# Antibody recognition of a polar helical face on BAZ1A

The site on the BAZ1A bromodomain is a largely helical surface where acidic and polar side chains surround a few hydrophobic ones. An antibody Fv must repay the cost of displacing their water with hydrogen bonds and close packing. All structures and binding effects described here are computed, not measured.

Target: GGVHELSAFEQLVVELVRHDDSWPFLKLVSKIQVPDYYDIIKKPIALNIIREKVNKCEYKLASEFIDDIELMFSNCFEYNPRNTSEAKAGTRLQAFFHIQAQKL

Starting Fv: VH: QVQLQESGPGLVKPSQTLSLTCTVSGGSIDSGYSWHWIRQHPGKGLEWIGSIYYSGRTDYNPSLKSLVTISADTSKNQFSLKLSSVTAADTAVYYCARGPYTGDRYYMDVWGQGTTVTVSS VL: DIQMTQSPSSVSASVGDRVTITCKASQSISSYVAWYQQKPGKAPEPLIYSASYLYSGVPSRFSGSGSGTDFTLTISSLQPEDFATYYCQQANSFPLTFGQGTKLEIK

In silico complex, binder last:
């Protein structure tokens, strides 16, 4: 929970945003473009929201930060079948995240 | 750190329902993880029983599908296993575990310590 | 169901030895394999996910490799604390299945 830990969360979020496979996760899914999304996904979250929570110091433990990022991926896998571009991007970005999270 | 602890009776009579509970601490079951039950017979390998995800989705081993119910109680931060019509073949160490939810690709990154269940008259 | 077959069933080795355990899937599972270590009387503990990625805190002497159907777990320099049974697990499709285990005994 200190300043050093918050800087580490910020750095990790920046790495995720810069990754080529971040495109499905940058912001919340549009209800207009994907009308059934919020009927299926009960706890929506995206990288811009996670970054804002880091900036507002809303994460008290590293586990809370990790859990939000894992929720982001699990929403992708719940909504999107395995063979979709979104699910494939999620798989690759999640693998990258797991490597980066070891630094926390 | 997340920790998982199994609880329930260690002895169950044949034909009864085996009921086990896993208590989660240091994290929330209402999260992006899947929660699993796995058992291990004496001298045998591990057998996946089933999983639950917080949205209500359950997946069960087809070999047990009509006998197994997995449920969650988010207010108690617990998930549970019920296995009906048990026989001596259900004698095993029962583990709860979790891993990131991926729909169908699960790696168990945290395990409970296990609880021994004996089915005997 | 995807069957996971481990070899050998048991191995006896000395401290400092290089030990390799193999796991073969009955059909292609890409790289969706995990490895677990189980010490007597204890729960399994995760070692490796996605064929080759070590969990935090796992000693670097452990490594995993493979894709498709053939996977290996290697301990580069065996330590006394590595006495355990090792299991592979496929994560490609339900039902999740485990190998039968490889018991590693220290001479």
């Amino acid at each position: 929970g200190g300043v050093h830990e918050l800087s580490a969360f910020e750095q990790l979020v920046v790495e995720l945003v810069r990754h080529d496979d971040s495109w499905p996760f940058l912001k919340l899914v549009s209800k207009i473009q994907v009308p059934d999304y919020y009927d299926i996904i009960k706890k929506p979250i995206a990288l811009n929201i996670i970054r804002e929570k880091v900036n507002k110091c809303e994460y008290k433990l590293a586990s809370e930060f990790i859990d939000d990022i894992e929720l982001m991926f699990s929403n992708c896998f719940e909504y999107n079948p395995r063979n979709t571009s979104e699910a494939k991007a999620g798989t690759r970005l999640q693998a990258f995240f797991h490597i980066q999270a070891q630094k926390l | 750190q997340v920790q998982l602890q199994e609880s329930g009776p260690g002895l169950v009579k044949p034909s009864q329902t085996l009921s086990l509970t896993c208590t989660v601490s240091g994290g929330s079951i209402d999260s992006g993880y899947s929660w699993h039950w796995i058992r291990q017979h004496p001298g045998k390998g591990l057998e996946w029983i089933g999983s639950i995800y917080y949205s209500g989705r359950t997946d069960y081993n087809p070999s047990l599908k009509s006998l197994v119910t997995i449920s969650a109680d988010t207010s108690k931060n617990q998930f549970s296993l019920k296995l009906s019509s048990v026989t001596a073949a259900d004698t095993a160490v029962y583990y709860c575990a979790r891993g990131p939810y991926t729909g169908d690709r699960y790696y168990m990154d945290v395990w409970g310590q296990g609880t021994t269940v004996t089915v005997s008259s | 169901d995807i069957q996971m077959t481990q070899s050998p069933s048991s191995v006896s080795a000395s401290v400092g030895d290089r030990v390799t355990i193999t796991c073969k899937a009955s059909q292609s599972i890409s790289s969706y394999v995990a490895w677990y270590q189980q010490k007597p009387g204890k729960a399994p503990e995760p070692l490796i996910y996605s064929a080759s990625y070590l969990y935090s805190g796992v000693p670097s002497r452990f490594s995993g490799s493979g894709s498709g159907t053939d996977f290996t777990l290697t301990i580069s320099s065996l330590q006394p604390e590595d006495f355990a049974t090792y299991y592979c697990q496929q994560a490609n499709s339900f039902p999740l299945t485990f190998g039968q285990g490889t018991k590693l005994e220290i001479k």

HC and LC mark the antibody's heavy and light chains, each numbered sequentially. Mutations are always in the antibody, and contact partners without a chain label belong to the target.

## 1. HC positions 103, 104 and 105

This mutant has serine, glutamate and histidine in place of HC Gly103, Asp104 and Arg105 in CDR-H3. The glycine grazes Phe77, the aspartate forms a salt bridge with Arg82, and the arginine lies against Arg82 while hydrogen-bonding to Thr91. If these mutations are made, binding is predicted to be better, and this becomes the working design.

HC Ser103 packs against Phe77 and takes over the Thr91 bond, HC Glu104 rests on Arg82, and HC His105 only brushes Thr91. Relieving repulsion between the arginines plausibly helps, although no mutation is isolated.

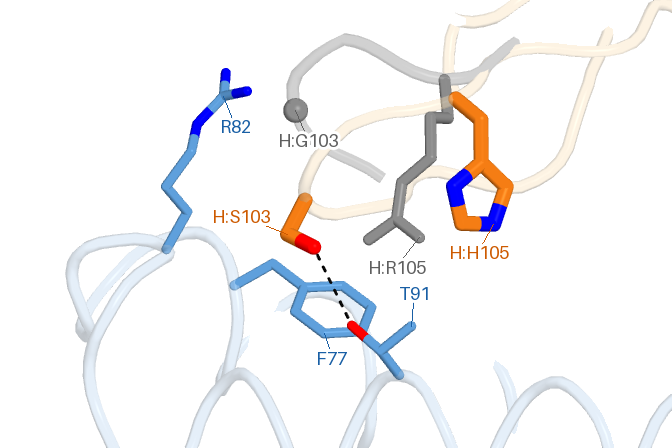
HC Ser103 and His105 (orange) with the superimposed old residues (gray), near target Phe77, Arg82 and Thr91 (blue). Throughout, dashed lines are the polar contacts of just the one model drawn; the discussion ignores those that don't recur across predictions.

## 2. HC position 31

Histidine stands in place of HC Ser31, a CDR-H1 residue that grazes Asp67. This mutation is predicted to disfavor binding and is dropped.

The histidine packs against Asp67 and Leu71 and hydrogen-bonds to Asp68 and the Asp67 backbone. However, HC Ser103 loses Phe77 and Thr91, which may outweigh the local gain.

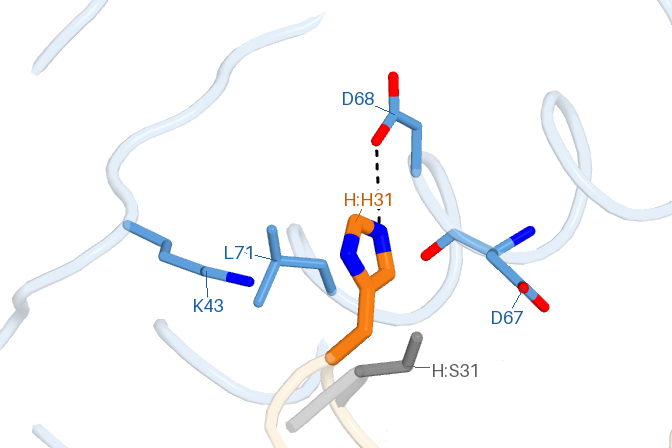
Histidine in place of HC Ser31, with target Lys43, Asp67, Asp68 and Leu71.

## 3. HC positions 104 and 105

Aspartate in place of HC Glu104, which rests on Arg82, accompanies tyrosine in place of HC His105, which brushes Thr91. In the prediction, the pair seems to hurt binding badly, and it is discarded.

The Arg82 packing disappears, and the tyrosine merely skims Thr91, Gln94, Ala95 and His98. A bulky ring may fit poorly here, but the contacts do not explain so large a loss.

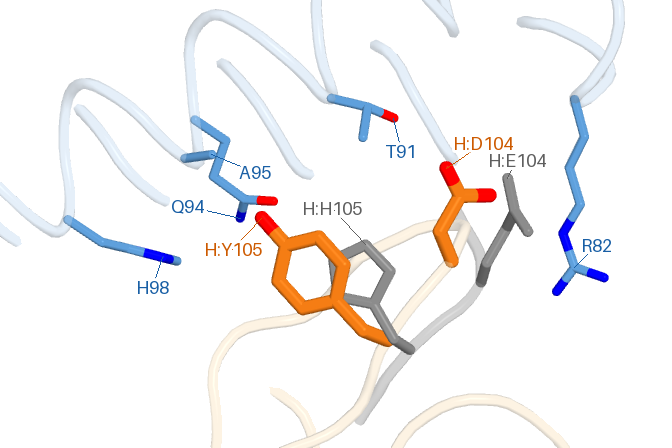
HC Asp104 and Tyr105, with target Arg82, Thr91, Gln94 and His98.

## 4. HC position 103

Alanine takes the place of HC Ser103, which contacts Phe77 and Thr91. The computed binding outlook is likely neutral, and serine stays.

Alanine keeps the Phe77 packing but cannot hydrogen-bond to Thr91, suggesting that this bond adds little by itself.

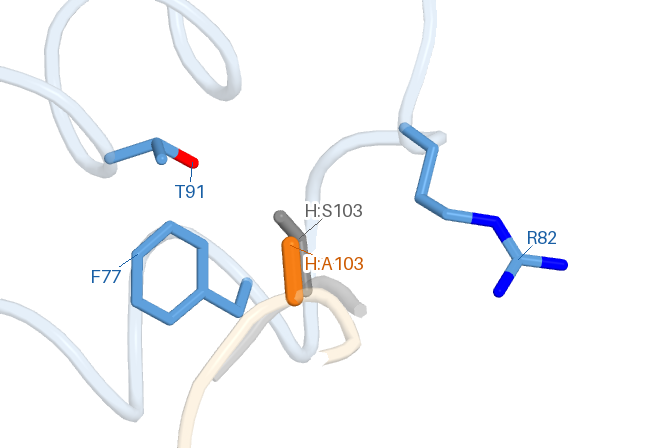
Alanine in place of HC Ser103, with target Phe77, Arg82 and Thr91.

## 5. HC positions 27 and 31

Histidine in place of HC Gly27, which has no stable contact, joins tyrosine in place of HC Ser31, which grazes Asp67. If both are introduced, binding is expected to be far better. This becomes the working design.

The histidine packs against and hydrogen-bonds to Asp67. The tyrosine lies against Lys43, Asp68 and Leu71 and hydrogen-bonds to Asp68. Polar rings probably suit this patch because they cover surface while satisfying carboxylates, though their separate contributions are unknown.

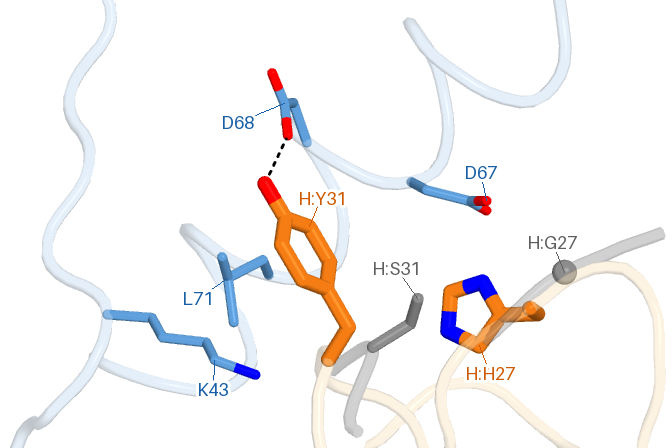
HC His27 and Tyr31, with target Lys43, Asp67, Asp68 and Leu71.

## 6. HC positions 34 and 103

Threonines stand in place of HC Ser34, which lacks a steady partner, and HC Ser103, which contacts Phe77 and Thr91. Together they have a neutral influence on predicted binding and are not kept.

HC Thr34 remains unengaged. HC Thr103 adds packing and a backbone hydrogen bond with Arg82, but HC Glu104 loses its Arg82 packing and LC Tyr49 its bond to Gln102, perhaps cancelling the gain.

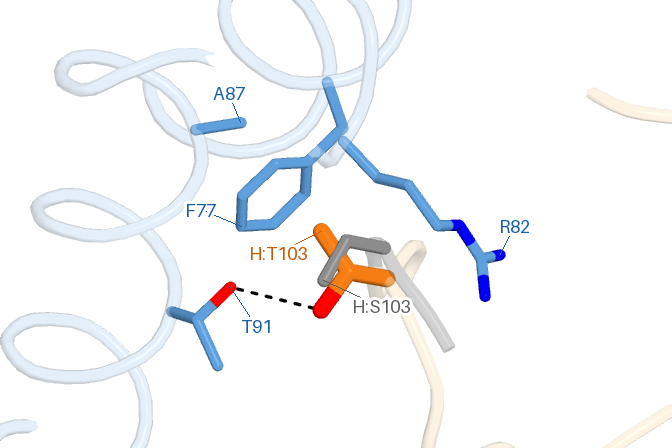
Threonine in place of HC Ser103, with target Phe77, Arg82, Ala87 and Thr91.

## 7. HC position 103

Threonine in place of HC Ser103, beside Phe77 and Thr91, is now the only mutation. It seems binding-neutral in the model, so the working design stands.

The same exchange at Arg82 and loss at Gln102 recur. Threonine apparently redistributes contacts without net benefit.

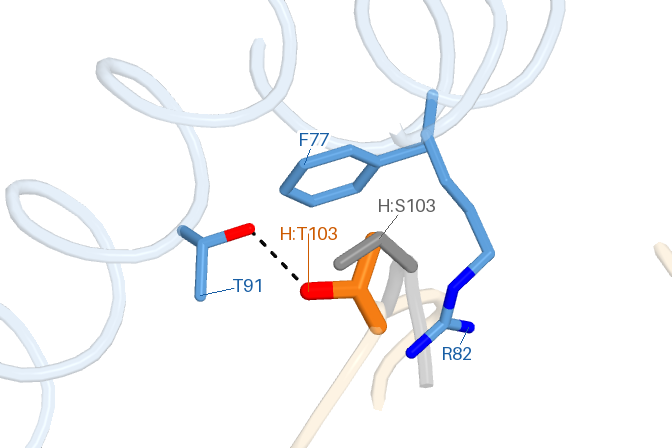
Threonine in place of HC Ser103, with target Phe77, Arg82 and Thr91.

## 8. HC position 103

Phenylalanine takes the place of HC Ser103, the partner of Phe77 and Thr91. The predicted binding outlook is negative, and the mutant is set aside.

The ring reaches Phe77, Pro81, Arg82 and Ala87, but the Thr91 bond goes, and HC Tyr33 loses its Asp67 packing and backbone bond to Ser74. Since alanine is tolerated, bulk is a likelier cause than the missing hydroxyl.

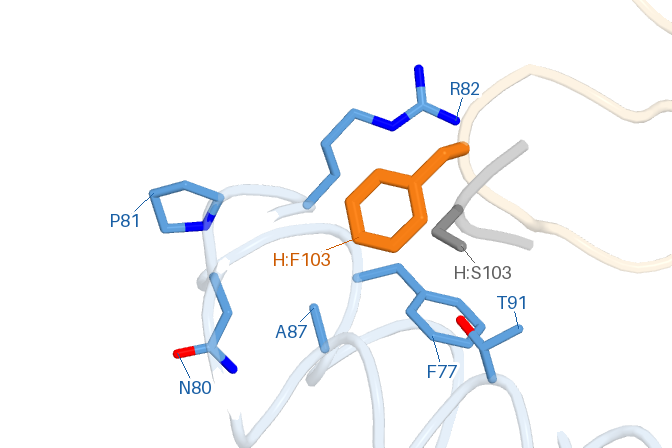
Phenylalanine in place of HC Ser103, with target Phe77, Pro81, Arg82 and Ala87.

## 9. HC positions 59 and 103

Glutamate in place of HC Asp59, which has no lasting contact, accompanies threonine in place of HC Ser103, beside Phe77 and Thr91. If both are made, modelled binding is likely to be comparable. Neither is retained.

Threonine again reaches Arg82, while the longer acid still finds no partner, which may explain why it adds nothing evident.

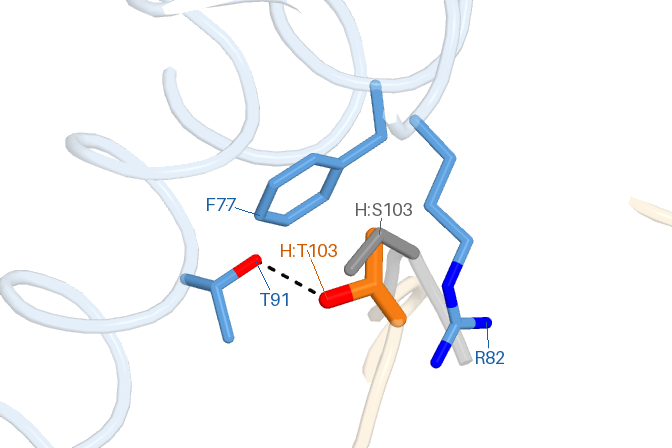
Threonine in place of HC Ser103, near target Phe77, Arg82 and Thr91.

## 10. HC positions 103, 104 and 105

Threonine, aspartate and asparagine stand in place of HC Ser103, Glu104 and His105. The serine contacts Phe77 and Thr91, the glutamate rests on Arg82, and the histidine now has no steady partner. The combination favors predicted binding and becomes the working design.

HC Thr103 engages all three target residues, HC Asp104 grazes Thr91, and HC Asn105 makes no stable contact. Elsewhere, HC Thr102 gains a hydrogen bond to Gln94, HC Tyr107 packing against His98, and LC Tyr53 packing against Gln102. Because threonine alone is neutral, its smaller neighbors may help the loop settle.

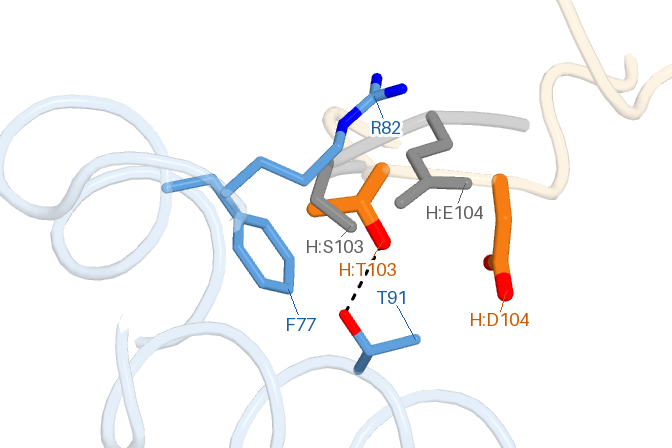
HC Thr103 and Asp104, with target Phe77, Arg82 and Thr91.

## 11. HC positions 34 and 59, LC position 50

This mutant has threonine in place of HC Ser34, glutamate in place of HC Asp59 and tyrosine in place of LC Ser50. None of the old residues steadily touches the target. The set appears neutral for computed binding and is not adopted.

The new side chains are equally unengaged, presumably lying outside the interface.

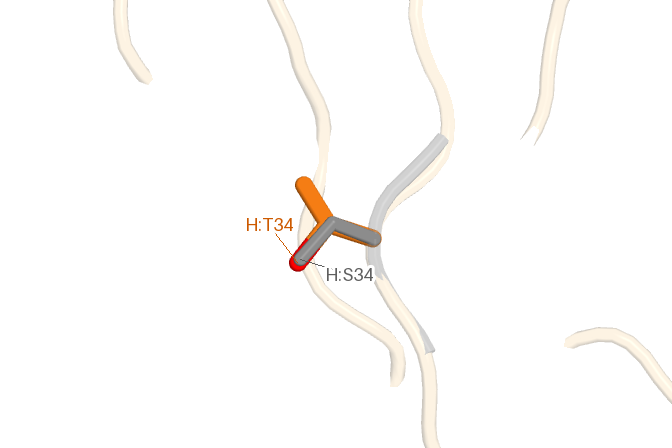
Threonine in place of HC Ser34, with no target residue near enough to draw.

## 12. HC position 33

Threonine takes the place of HC Tyr33, which packs against Asp67 and Glu70, hydrogen-bonds to Asp67 and makes a backbone bond to Ser74. The predicted binding outlook is strongly negative, so tyrosine stays.

Only the backbone bond survives, and HC Tyr101, HC Tyr107 and LC Tyr53 also lose packing contacts. Threonine is probably too short to replace a ring that steadies the wider interface.

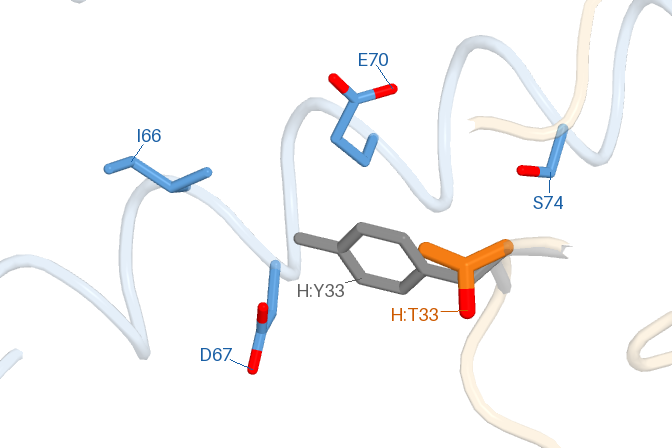
Threonine in place of HC Tyr33, with target Ile66, Asp67, Glu70 and Ser74.

## 13. HC positions 27, 34 and 103

Glycine, threonine and serine stand in place of HC His27, Ser34 and Thr103. Beforehand, the first holds Asp67, the second has no partner, and the third contacts Phe77, Arg82 and Thr91. These mutations are computed to disfavor binding and are dropped.

HC Gly27 gives up Asp67, and HC Ser103 gives up Arg82. Losing the histidine is the likeliest cause, since exchanges of serine and threonine at the other positions are neutral in earlier backgrounds.

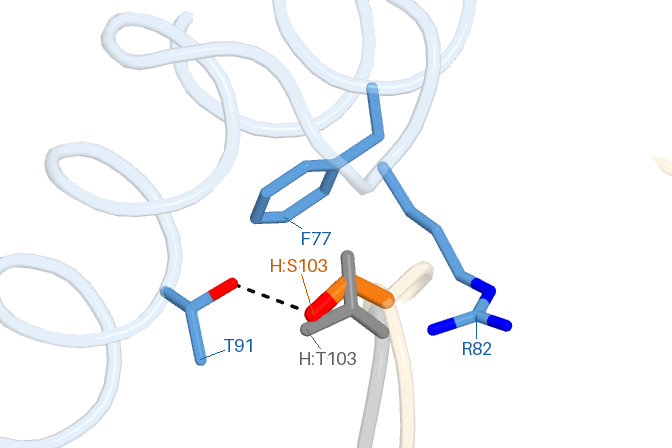
Serine in place of HC Thr103, with target Phe77, Arg82 and Thr91.

## 14. HC positions 33, 55 and 107

Asparagines in place of HC Tyr33 and Ser55 accompany aspartate in place of HC Tyr107. HC Tyr33 contacts Asp67, Glu70 and Ser74, while the other two pack and hydrogen-bond with Glu78 and His98, respectively. If all three are made, binding is predicted to be far poorer, and the working design stands.

The model cannot place this mutant reliably, so its contacts are unknown. Losing HC Tyr33 may suffice to explain the result.

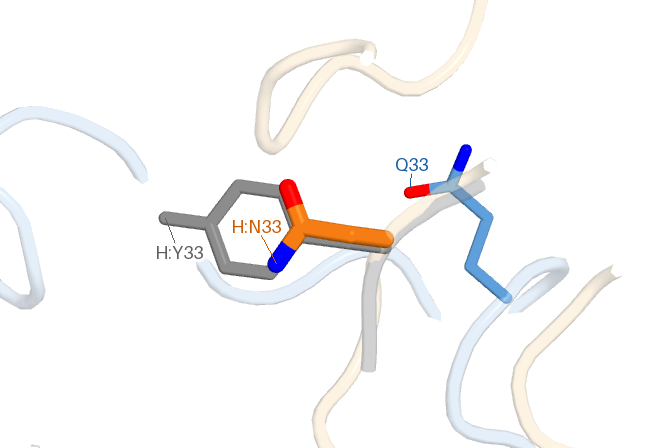
Asparagine in place of HC Tyr33, with the old binder superimposed and target Gln33 drawn.

## What the site favors

The best design is mutant 10, which carries HC His27, Tyr31, Thr103 and Asn105, with HC Asp104 restored. Its interface is confidently modelled, and its predicted binding is far better than that of the starting Fv.

Final Fv: VH: QVQLQESGPGLVKPSQTLSLTCTVSGHSIDYGYSWHWIRQHPGKGLEWIGSIYYSGRTDYNPSLKSLVTISADTSKNQFSLKLSSVTAADTAVYYCARGPYTTDNYYMDVWGQGTTVTVSS VL: DIQMTQSPSSVSASVGDRVTITCKASQSISSYVAWYQQKPGKAPEPLIYSASYLYSGVPSRFSGSGSGTDFTLTISSLQPEDFATYYCQQANSFPLTFGQGTKLEIK

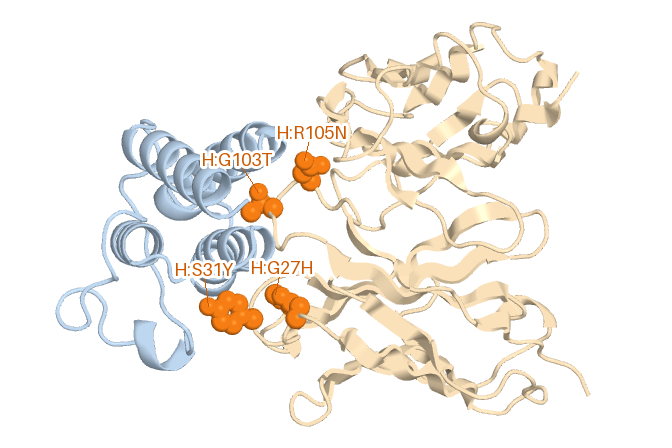
The final complex, with the target pale blue, the antibody pale orange and side chains that differ from the start as orange spheres.

The predictions favor hydrogen-bonding rings at HC 27, 31 and 33 against the patch around Asp67, Asp68, Glu70 and Leu71, with the clearest evidence for HC Tyr33. In the modelled interface, HC Asp30 and Arg57 supply complementary charges to Lys43 and Glu78, and HC Ser55 hydrogen-bonds to Glu78. HC Tyr54 and Tyr101 cover the helix around Ser74, while HC Tyr107, LC Tyr49 and LC Tyr53 cover His98, Ile99 and Gln102. These supporting positions are not tested individually.

Beside Phe77, the predictions favor a small residue at HC 103, best as threonine followed by aspartate and asparagine. They argue against shortening HC Tyr33, introducing HC His31 alone or placing a large ring at HC 103, and more tentatively against arginine or tyrosine at HC 105.